# Mutating a minibinder against a Paenibacillus core-binding domain

The target is a core-binding (CB) domain-containing protein from an unclassified Paenibacillus, and the sequence used may cover just one domain.

Target sequence: MTDFDFQVDNFMLFCSSKNLSRKTMASYEQALKLFGQYLKQQFKIEEVTKVQTGHIRQYIKYLRERGKYTVVSTEESKEVNHPESRSDFKKDISTATIANYVRNIKVFFNYLHDVEKEIPKNPLTNVESPKIERKIKKTLAP

Starting minibinder, 93 residues: GPAPMNPEEREDFEELALKAVDILIEAHEKGIPIDEILNRLKAAGDEFLAKYPKLGYNVQLLMKDGMKAYKRHKDSGADELLKKLMEVVKENV

Predicted complex (target, then binder):
Amino acid sequence: MTDFDFQVDNFMLFCSSKNLSRKTMASYEQALKLFGQYLKQQFKIEEVTKVQTGHIRQYIKYLRERGKYTVVSTEESKEVNHPESRSDFKKDISTATIANYVRNIKVFFNYLHDVEKEIPKNPLTNVESPKIERKIKKTLAP
Amino acid sequence: GPAPMNPEEREDFEELALKAVDILIEAHEKGIPIDEILNRLKAAGDEFLAKYPKLGYNVQLLMKDGMKAYKRHKDSGADELLKKLMEVVKENV
């Protein structure tokens, strides 16, 4: 168990104490576990205090490039949210999916900084979520 | 929030809390890395939760507060660390 994993578990406890929905909490946990795995594999980062803005921007870039090459691999998303989706829709999932991951990561780092004071500076403060255009929204999700 | 505990649950939970203090003091003395500390805390917590599965919130809160105190005070010397860890026990038990 890494420090990052432990802090995600503490965040999930906090969310449970605030009566957040199971779906919302599952969305947070998925986004944070994927981000934690990326940090460990790419940067050997296992502690929340070592996460910097540059790592988050590299993660966003990684998600954009992965989405370009793995559009078909989003089948789990398609099954849960959409009975049927098009291949061009899967290519555009990267923008909406990235925005959701960044939002969930921001909520976690706001918790670490503002609620628990586990980090002295919030590395997400100046990170902008990818913007979701209405055309992409119409083809990406209901 | 933390679940209320009956006297038997409270006695056993205090024993867990003191075991967590022992783990964290040993970690300070021996320079044990954070991932190994967390593995030991989890093992102790899982043993307690096998007996009292409804106290999961109480255990996670104890370990969060304990680890937070450890990170903040491990460089302040063993006496100050122990003092802060015993405050965590008092607040959680």
């Amino acid at each position: 168990m890494t420090d990052f994993d432990f802090q995600v578990d503490n965040f999930m406890l906090f969310c449970s104490s605030k009566n957040l929905s199971r779906k919302t909490m599952a969305s947070y946990e998925q986004a944070l576990k994927l981000f934690g795995q990326y940090l460990k594999q790419q940067f050997k980062i296992e502690e929340v205090t070592k996460v910097q803005t540059g790592h988050i921007r590299q993660y966003i870039k990684y998600l954009r490039e992965r989405g370009k090459y793995t559009v078909v691999s989003t089948e789990e998303s398609k099954e849960v949210n959409h009975p049927e989706s098009r291949s061009d829709f899967k290519k555009d999932i990267s923008t909406a999916t990235i925005a959701n991951y960044v939002r969930n990561i921001k909520v976690f780092f706001n918790y670490l900084h503002d609620v628990e004071k586990e980090i002295p500076k919030n590395p997400l403060t100046n990170v902008e979520s990818p913007k979701i255009e209405r055309k992409i929204k119409k083809t990406l999700a209901p | 929030g933390p679940a209320p505990m009956n006297p038997e649950e409270r006695e056993d939970f205090e024993e867990l809390a003191l075991k967590a203090v022992d783990i964290l003091i040993e970690a300070h003395e021996k320079g044990i890395p954070i991932d190994e500390i967390l593995n030991r805390l989890k093992a102790a917590g899982d043993e307690f939760l096998a007996k009292y599965p409804k106290l999961g919130y109480n255990v996670q809160l104890l370990m969060k507060d304990g680890m937070k105190a450890y990170k903040r005070h491990k460089d302040s010397g063993a006496d100050e660390l122990l003092k802060k860890l015993m405050e965590v026990v008092k607040e959680n038990v």

The site combines the target's N-terminal Met1 and Thr2, a helical stretch carrying Asp3, Phe6, Asp9, Asn10 and Leu13, and the acidic Glu46, Glu116 and Glu118. The binder meets it with helices 2 and 3. All structures and outcomes here come from a structure prediction model, and real binding may differ.

Each step is compared with the baseline, the best design up to that point, beginning with the starting sequence.

## Step 1: Positions 68 and 71

On binder helix 3, lysine 68 goes to arginine and lysine 71 to histidine. Predicted affinity is far lower. In the baseline, Lys68 holds target Glu116 by a salt bridge and a backbone hydrogen bond, while Lys71 pairs with target Asp3. The variant cannot be placed reliably. Histidine is shorter and mostly neutral, so it may forfeit the Asp3 pairing, though the arginine could also contribute.

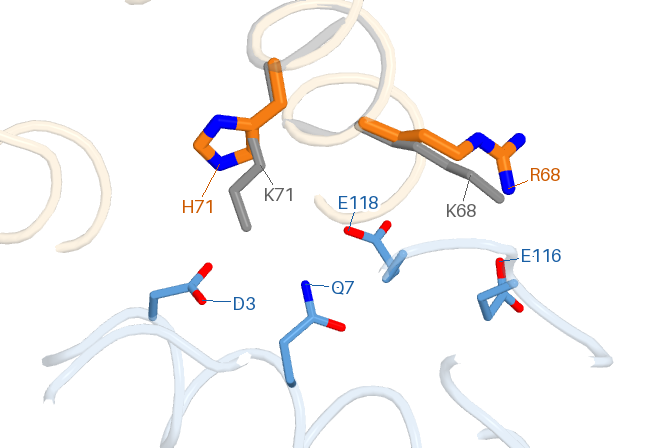
Lysine 68 to arginine and lysine 71 to histidine, overlaid on the baseline pose near target Asp3, Glu116 and Glu118, with old side chains gray, new ones orange and target residues blue. In every panel, a dashed line is a polar contact in that particular model; the description keeps to bonds found in a majority of the models.

## Step 2: Positions 34, 38 and 71

This step changes isoleucine 34 to glutamine, leucine 38 to isoleucine and lysine 71 to arginine. The modelled interface deteriorates sharply. Yet Gln34 hydrogen-bonds to target Asp3, which Ile34 only grazed. Ile38 adds Asp3 to leucine's contacts with target Met1 and Phe6, and Arg71 bridges to target Glu118 as well as Asp3. These apparent gains leave the result unexplained.

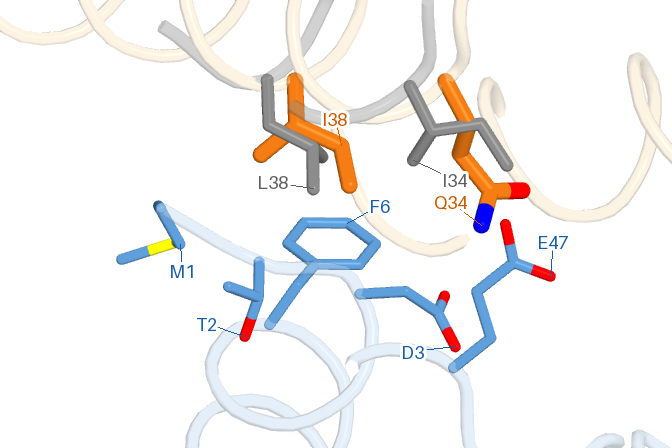
Leucine 38 to isoleucine and isoleucine 34 to glutamine, with target Met1, Asp3, Phe6 and Glu47.

## Step 3: Positions 39 and 68

With asparagine 39 to arginine and lysine 68 to histidine, computed binding falls steeply. Binder Asn39 on helix 2 hydrogen-bonds to the backbone of target Met1, and Lys68 on helix 3 holds Glu116. No dependable binding arrangement emerges for the variant, perhaps because both helices have a polar anchor disturbed at once.

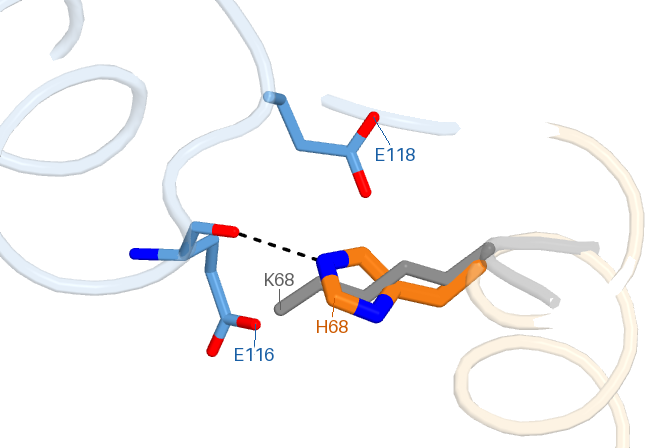
Lysine 68 to histidine, beside target Glu116 and Glu118.

## Step 4: Positions 39, 64 and 71

The mutations are asparagine 39 to isoleucine, lysine 64 to leucine and lysine 71 to histidine. The variant is expected to be a much weaker binder, and its position on the target is uncertain. Baseline Lys64 lies against target Asn10 and pairs with Glu116. Leucine cannot supply that charge, isoleucine has no side-chain group to bond with Met1, and histidine is a doubtful partner for Asp3. Any of these could matter.

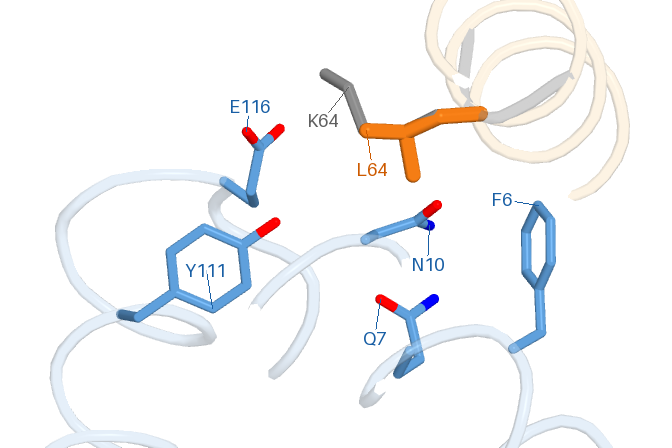
Lysine 64 to leucine, overlaid on the baseline pose near target Phe6, Asn10 and Glu116.

## Step 5: Positions 29 and 57

Glutamate 29 goes to lysine and tyrosine 57 to glutamate. The modelled interface improves, and both mutations enter the baseline. Position 29, on binder helix 1, has no lasting contact with the target in either form. On helix 3, Glu57 rests against target Leu13 as the tyrosine did, presumably through its methylene groups. An aromatic ring seems unnecessary here, but the contacts do not reveal which mutation helps or why.

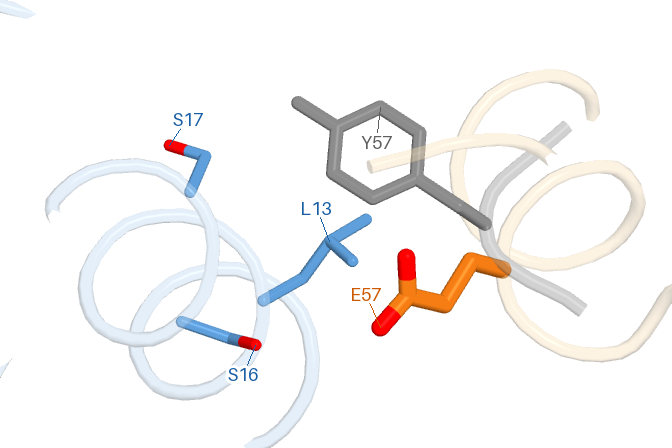
Tyrosine 57 to glutamate, with target Leu13, Ser16 and Ser17.

## Step 6: Positions 38, 42 and 60

Here leucine 38 goes to glutamate, lysine 42 to arginine and glutamine 60 to histidine. Predicted affinity drops heavily, and the model settles on no clear complex. Binder Leu38 and Lys42 had covered target Met1, with Leu38 also meeting Phe6, while Gln60 lay against Leu13. A carboxylate between nonpolar groups and near target Asp3 is a plausible liability, although it is not tested alone.

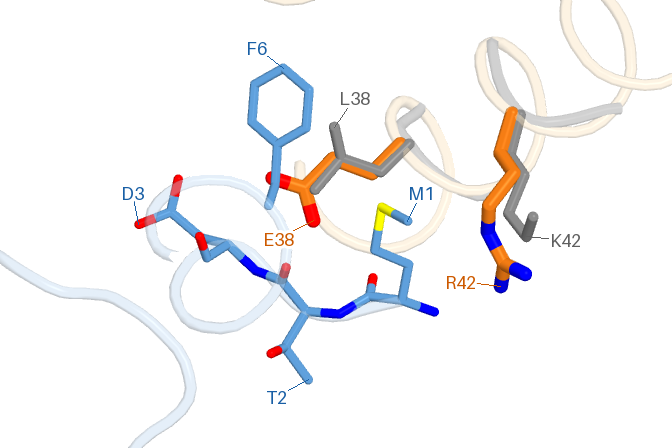
Leucine 38 to glutamate and lysine 42 to arginine, overlaid on the baseline pose near target Met1, Asp3 and Phe6.

## Step 7: Positions 42, 63 and 64

After lysine 42 to isoleucine, methionine 63 to valine and lysine 64 to leucine, computed binding goes down a long way. The variant has no trustworthy placement. The original side chains reach target Met1, Phe6 and Glu116, respectively. Their shorter, branched replacements may fall short, and Leu64 again removes a positive charge facing the acidic target.

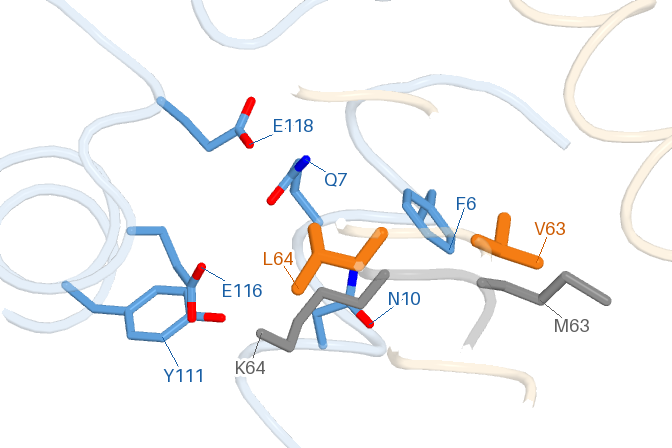
Methionine 63 to valine and lysine 64 to leucine, with target Phe6, Asn10 and Glu116.

## Step 8: Positions 35, 38 and 67

This variant carries aspartate 35 to proline, leucine 38 to phenylalanine and methionine 67 to leucine. It is expected to bind far more weakly, and how it docks is unresolved. Binder Asp35 sits near the like-charged target Glu46. Proline removes that charge but may distort helix 2. The other mutations reshape side chains that contact target Phe6, so a poor fit there is also possible.

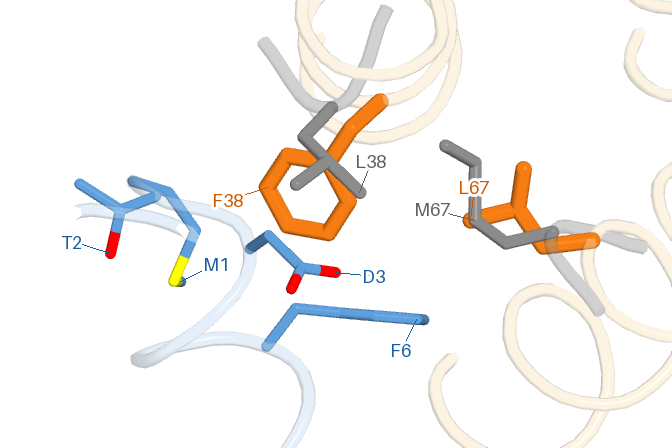
Leucine 38 to phenylalanine and methionine 67 to leucine, around target Met1 and Phe6.

## Step 9: Positions 35, 38 and 92

The step combines aspartate 35 to asparagine, leucine 38 to isoleucine and asparagine 92 to histidine. Predicted affinity is higher, and all three are carried forward.

Where binder Asp35 faced target Glu46 with the same charge, Asn35 hydrogen-bonds to it. It also bonds to the Asp3 backbone and leans on Thr2. An amide keeps roughly the carboxylate's shape while adding a hydrogen-bond donor, which plausibly suits this acidic corner. Ile38 touches target Met1, Asp3 and Phe6, and binder Ile34 now meets Asp3. Position 92, on helix 4, makes no consistent contact before or after.

Ile38 also appears in the much poorer step 2 variant, so Asn35 is the likelier source of the gain, though nothing isolates it.

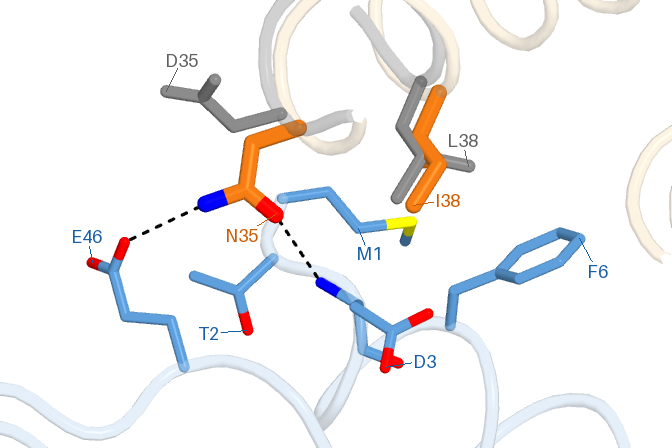
Aspartate 35 to asparagine and leucine 38 to isoleucine, with target Thr2, Asp3, Phe6 and Glu46.

## Step 10: Positions 39 and 64

Asparagine 39 goes to threonine and lysine 64 to glutamate. Computed binding is greatly reduced, with no credible docked structure. Glu64 would put a negative charge where lysine paired with target Glu116, probably turning attraction into repulsion. The shorter Thr39 may also miss the target Met1 backbone.

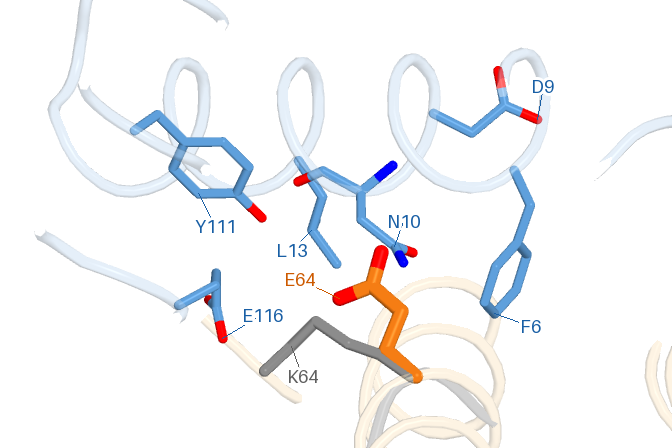
Lysine 64 to glutamate, overlaid on the baseline pose near target Asn10, Tyr111 and Glu116.

## Step 11: Positions 57 and 67

With glutamate 57 to threonine and methionine 67 to lysine, the modelled interface deteriorates. Thr57 still touches target Leu13. Lys67 keeps methionine's contact with target Phe6 and adds a salt bridge to Asp3, but binder Lys71 and Ile34 both let go of Asp3, gaining contacts with the target Glu118 backbone and Glu47, respectively. The new salt bridge may simply displace an existing one while bringing charge beside a nonpolar ring.

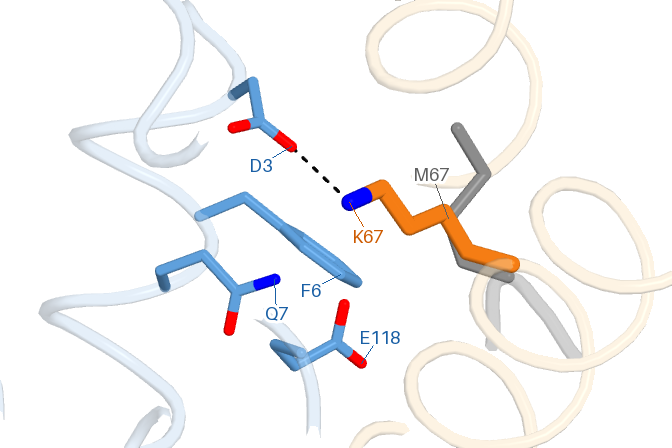
Methionine 67 to lysine, with target Asp3, Phe6 and Glu118.

## Step 12: Positions 60 and 71

Glutamine 60 to arginine is paired with lysine 71 to arginine. Predicted affinity is much lower. Binder Gln60, which hydrogen-bonds to target Asn10 in the starting design, bonds to the Asp9 backbone in this baseline. Arg60 trades that bond for a salt bridge to Asp9 and still touches Leu13. Arg71 retains lysine's pairings with target Asp3 and Glu118. The lost backbone bond may matter, but the contacts hardly explain so large a fall.

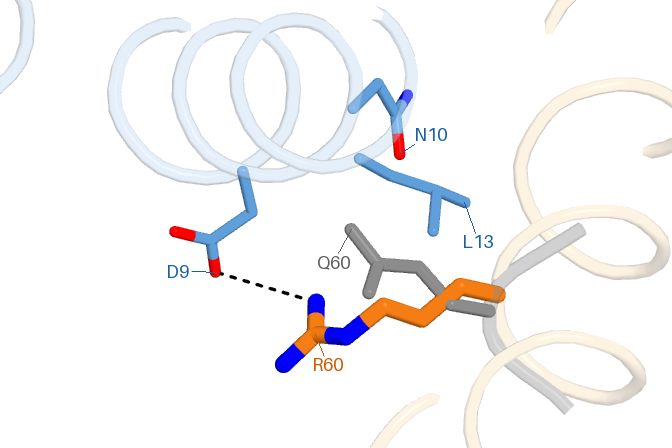
Glutamine 60 to arginine, beside target Asp9, Asn10 and Leu13.

## Step 13: Positions 35 and 42

On helix 2, asparagine 35 goes to arginine and lysine 42 to glycine. A far weaker binder is expected, and the model cannot seat it with any certainty. Arginine complements target Glu46 in charge but may be too long to reproduce asparagine's close bonds. Glycine removes the side chain covering target Met1 and tends to destabilize helices.

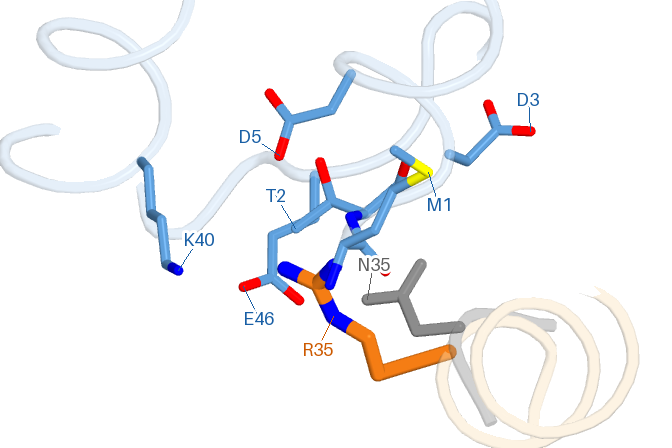
Asparagine 35 to arginine, overlaid on the baseline pose near target Thr2, Asp3 and Glu46.

## Step 14: Positions 35 and 61

The mutations are asparagine 35 to histidine and leucine 61 to serine. Computed binding goes down sharply. His35 only brushes target Met1, giving up asparagine's contacts with Thr2, Asp3 and Glu46. On helix 3, Leu61 sat against target Leu13, which the small, polar Ser61 scarcely reaches. Both losses probably contribute.

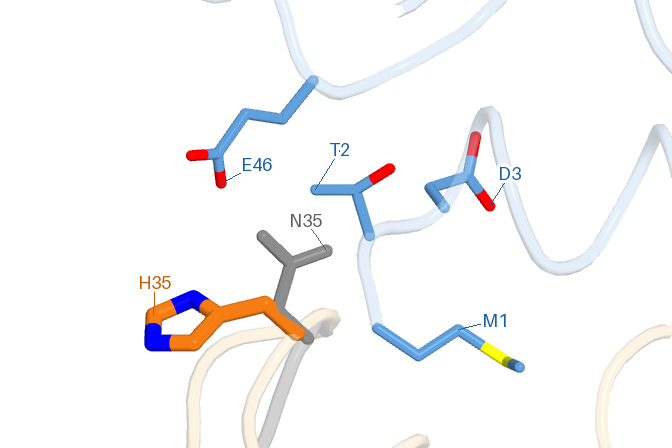
Asparagine 35 to histidine, with target Met1, Thr2, Asp3 and Glu46.

## Step 15: Positions 60, 61 and 72

Glutamine 60 goes to tryptophan, leucine 61 to phenylalanine and arginine 72 to leucine. The modelled interface deteriorates badly. Trp60 spreads over target Met1, Phe6, Asp9 and Leu13 and hydrogen-bonds to Asn10 instead of the Asp9 backbone. However, Phe61 loses Leu13, Leu72 lacks arginine's hydrogen bond to the target Glu116 backbone, and binder Lys68 no longer nestles against Glu116. The large indole apparently cannot make up for these losses, and may encourage them.

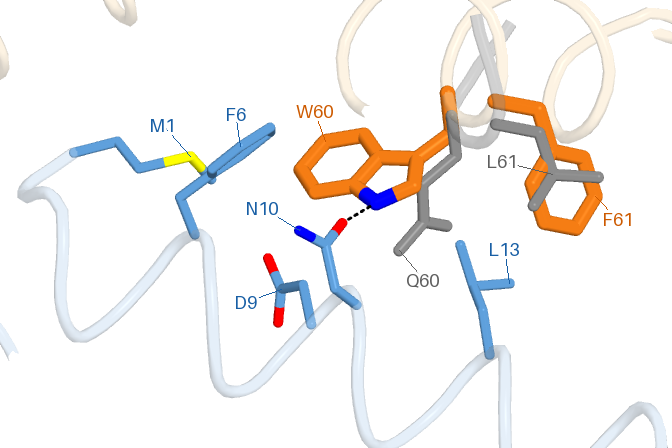
Glutamine 60 to tryptophan and leucine 61 to phenylalanine, with target Phe6, Asp9, Asn10 and Leu13.

## Step 16: Positions 38 and 68

With isoleucine 38 to proline and lysine 68 to glutamine, predicted affinity is far lower. Pro38 still meets target Met1 and Phe6, but both it and binder Ile34 lose Asp3. Gln68 hydrogen-bonds to target Glu116 and Glu118 in place of lysine's salt bridge and backbone bond. Binder Asn35 and Asn39 settle against Glu46 and Met1, but the missing charge or a proline-strained helix may outweigh that.

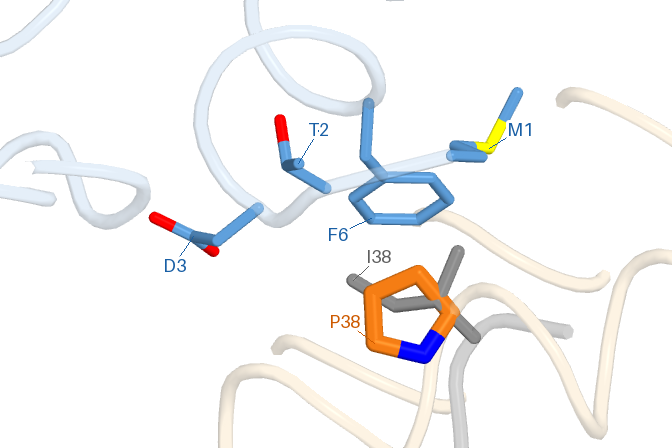
Isoleucine 38 to proline, near target Met1, Asp3 and Phe6.

## Step 17: Positions 38, 57 and 60

This step takes isoleucine 38 to leucine, glutamate 57 to phenylalanine and glutamine 60 to lysine. Computed binding goes down. Leu38 keeps only target Phe6, losing Met1 and Asp3. Phe57 touches target Leu13 as glutamate did, while Lys60 keeps Leu13 but leaves Asp9. Binder Ile34, Met63 and Lys68 also lose close contact with Asp3, Phe6 and Glu116, respectively, suggesting a generally looser fit.

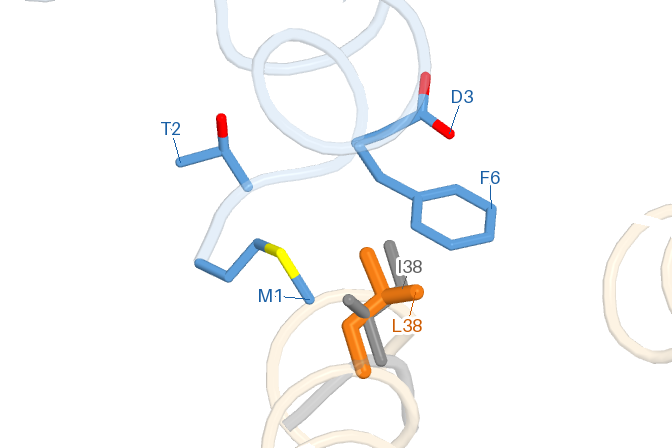
Isoleucine 38 to leucine, with target Met1, Asp3 and Phe6.

## The final design and what the target wants

The best design comes from step 9. It carries glutamate 29 to lysine, aspartate 35 to asparagine, leucine 38 to isoleucine, tyrosine 57 to glutamate and asparagine 92 to histidine. Its interface is modelled with confidence, and its predicted affinity is far higher than the starting design's.

Final sequence: GPAPMNPEEREDFEELALKAVDILIEAHKKGIPINEIINRLKAAGDEFLAKYPKLGENVQLLMKDGMKAYKRHKDSGADELLKKLMEVVKEHV

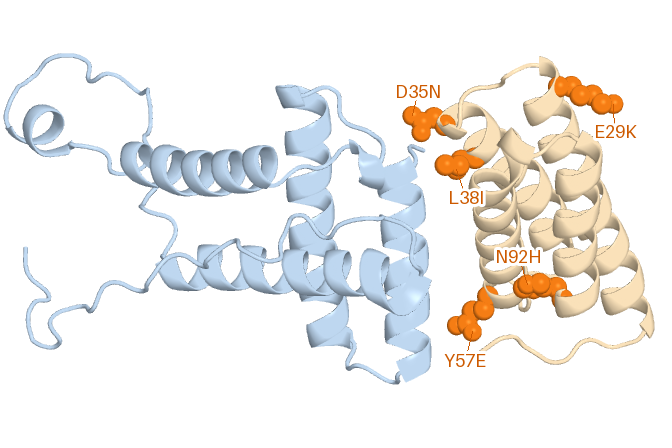
The final complex, with the target pale blue, the binder pale orange and side chains that differ from the start as orange spheres.

Because mutations always come in groups, preferences at single positions are inferences. On binder helix 2, the predictions favor a compact, neutral amide at 35 to bond with target Glu46 and the Asp3 backbone. They also favor aliphatic side chains at 34 and 38 against the Met1, Asp3 and Phe6 patch, with Asn39 and Lys42 securing Met1.

On helix 3, they favor flexible, nonpolar methionines at 63 and 67 against target Phe6, Leu61 against Leu13, and Gln60 bonding to the Asp9 backbone. Binder Glu57 also meets Leu13, with no need for a ring. Lysines at 64, 68 and 71 answer target Glu116, Asp3 and Glu118, supported by binder Arg72 at the Glu116 backbone.

The predictions argue against acidic side chains at 35, 38 or 64, proline or glycine in helix 2, and bulkier residues at 35, 60 or 61. Variants that replace the helix 3 lysines all fare much worse, even with arginine, so matching charge or adding contacts is not enough by itself to raise computed binding.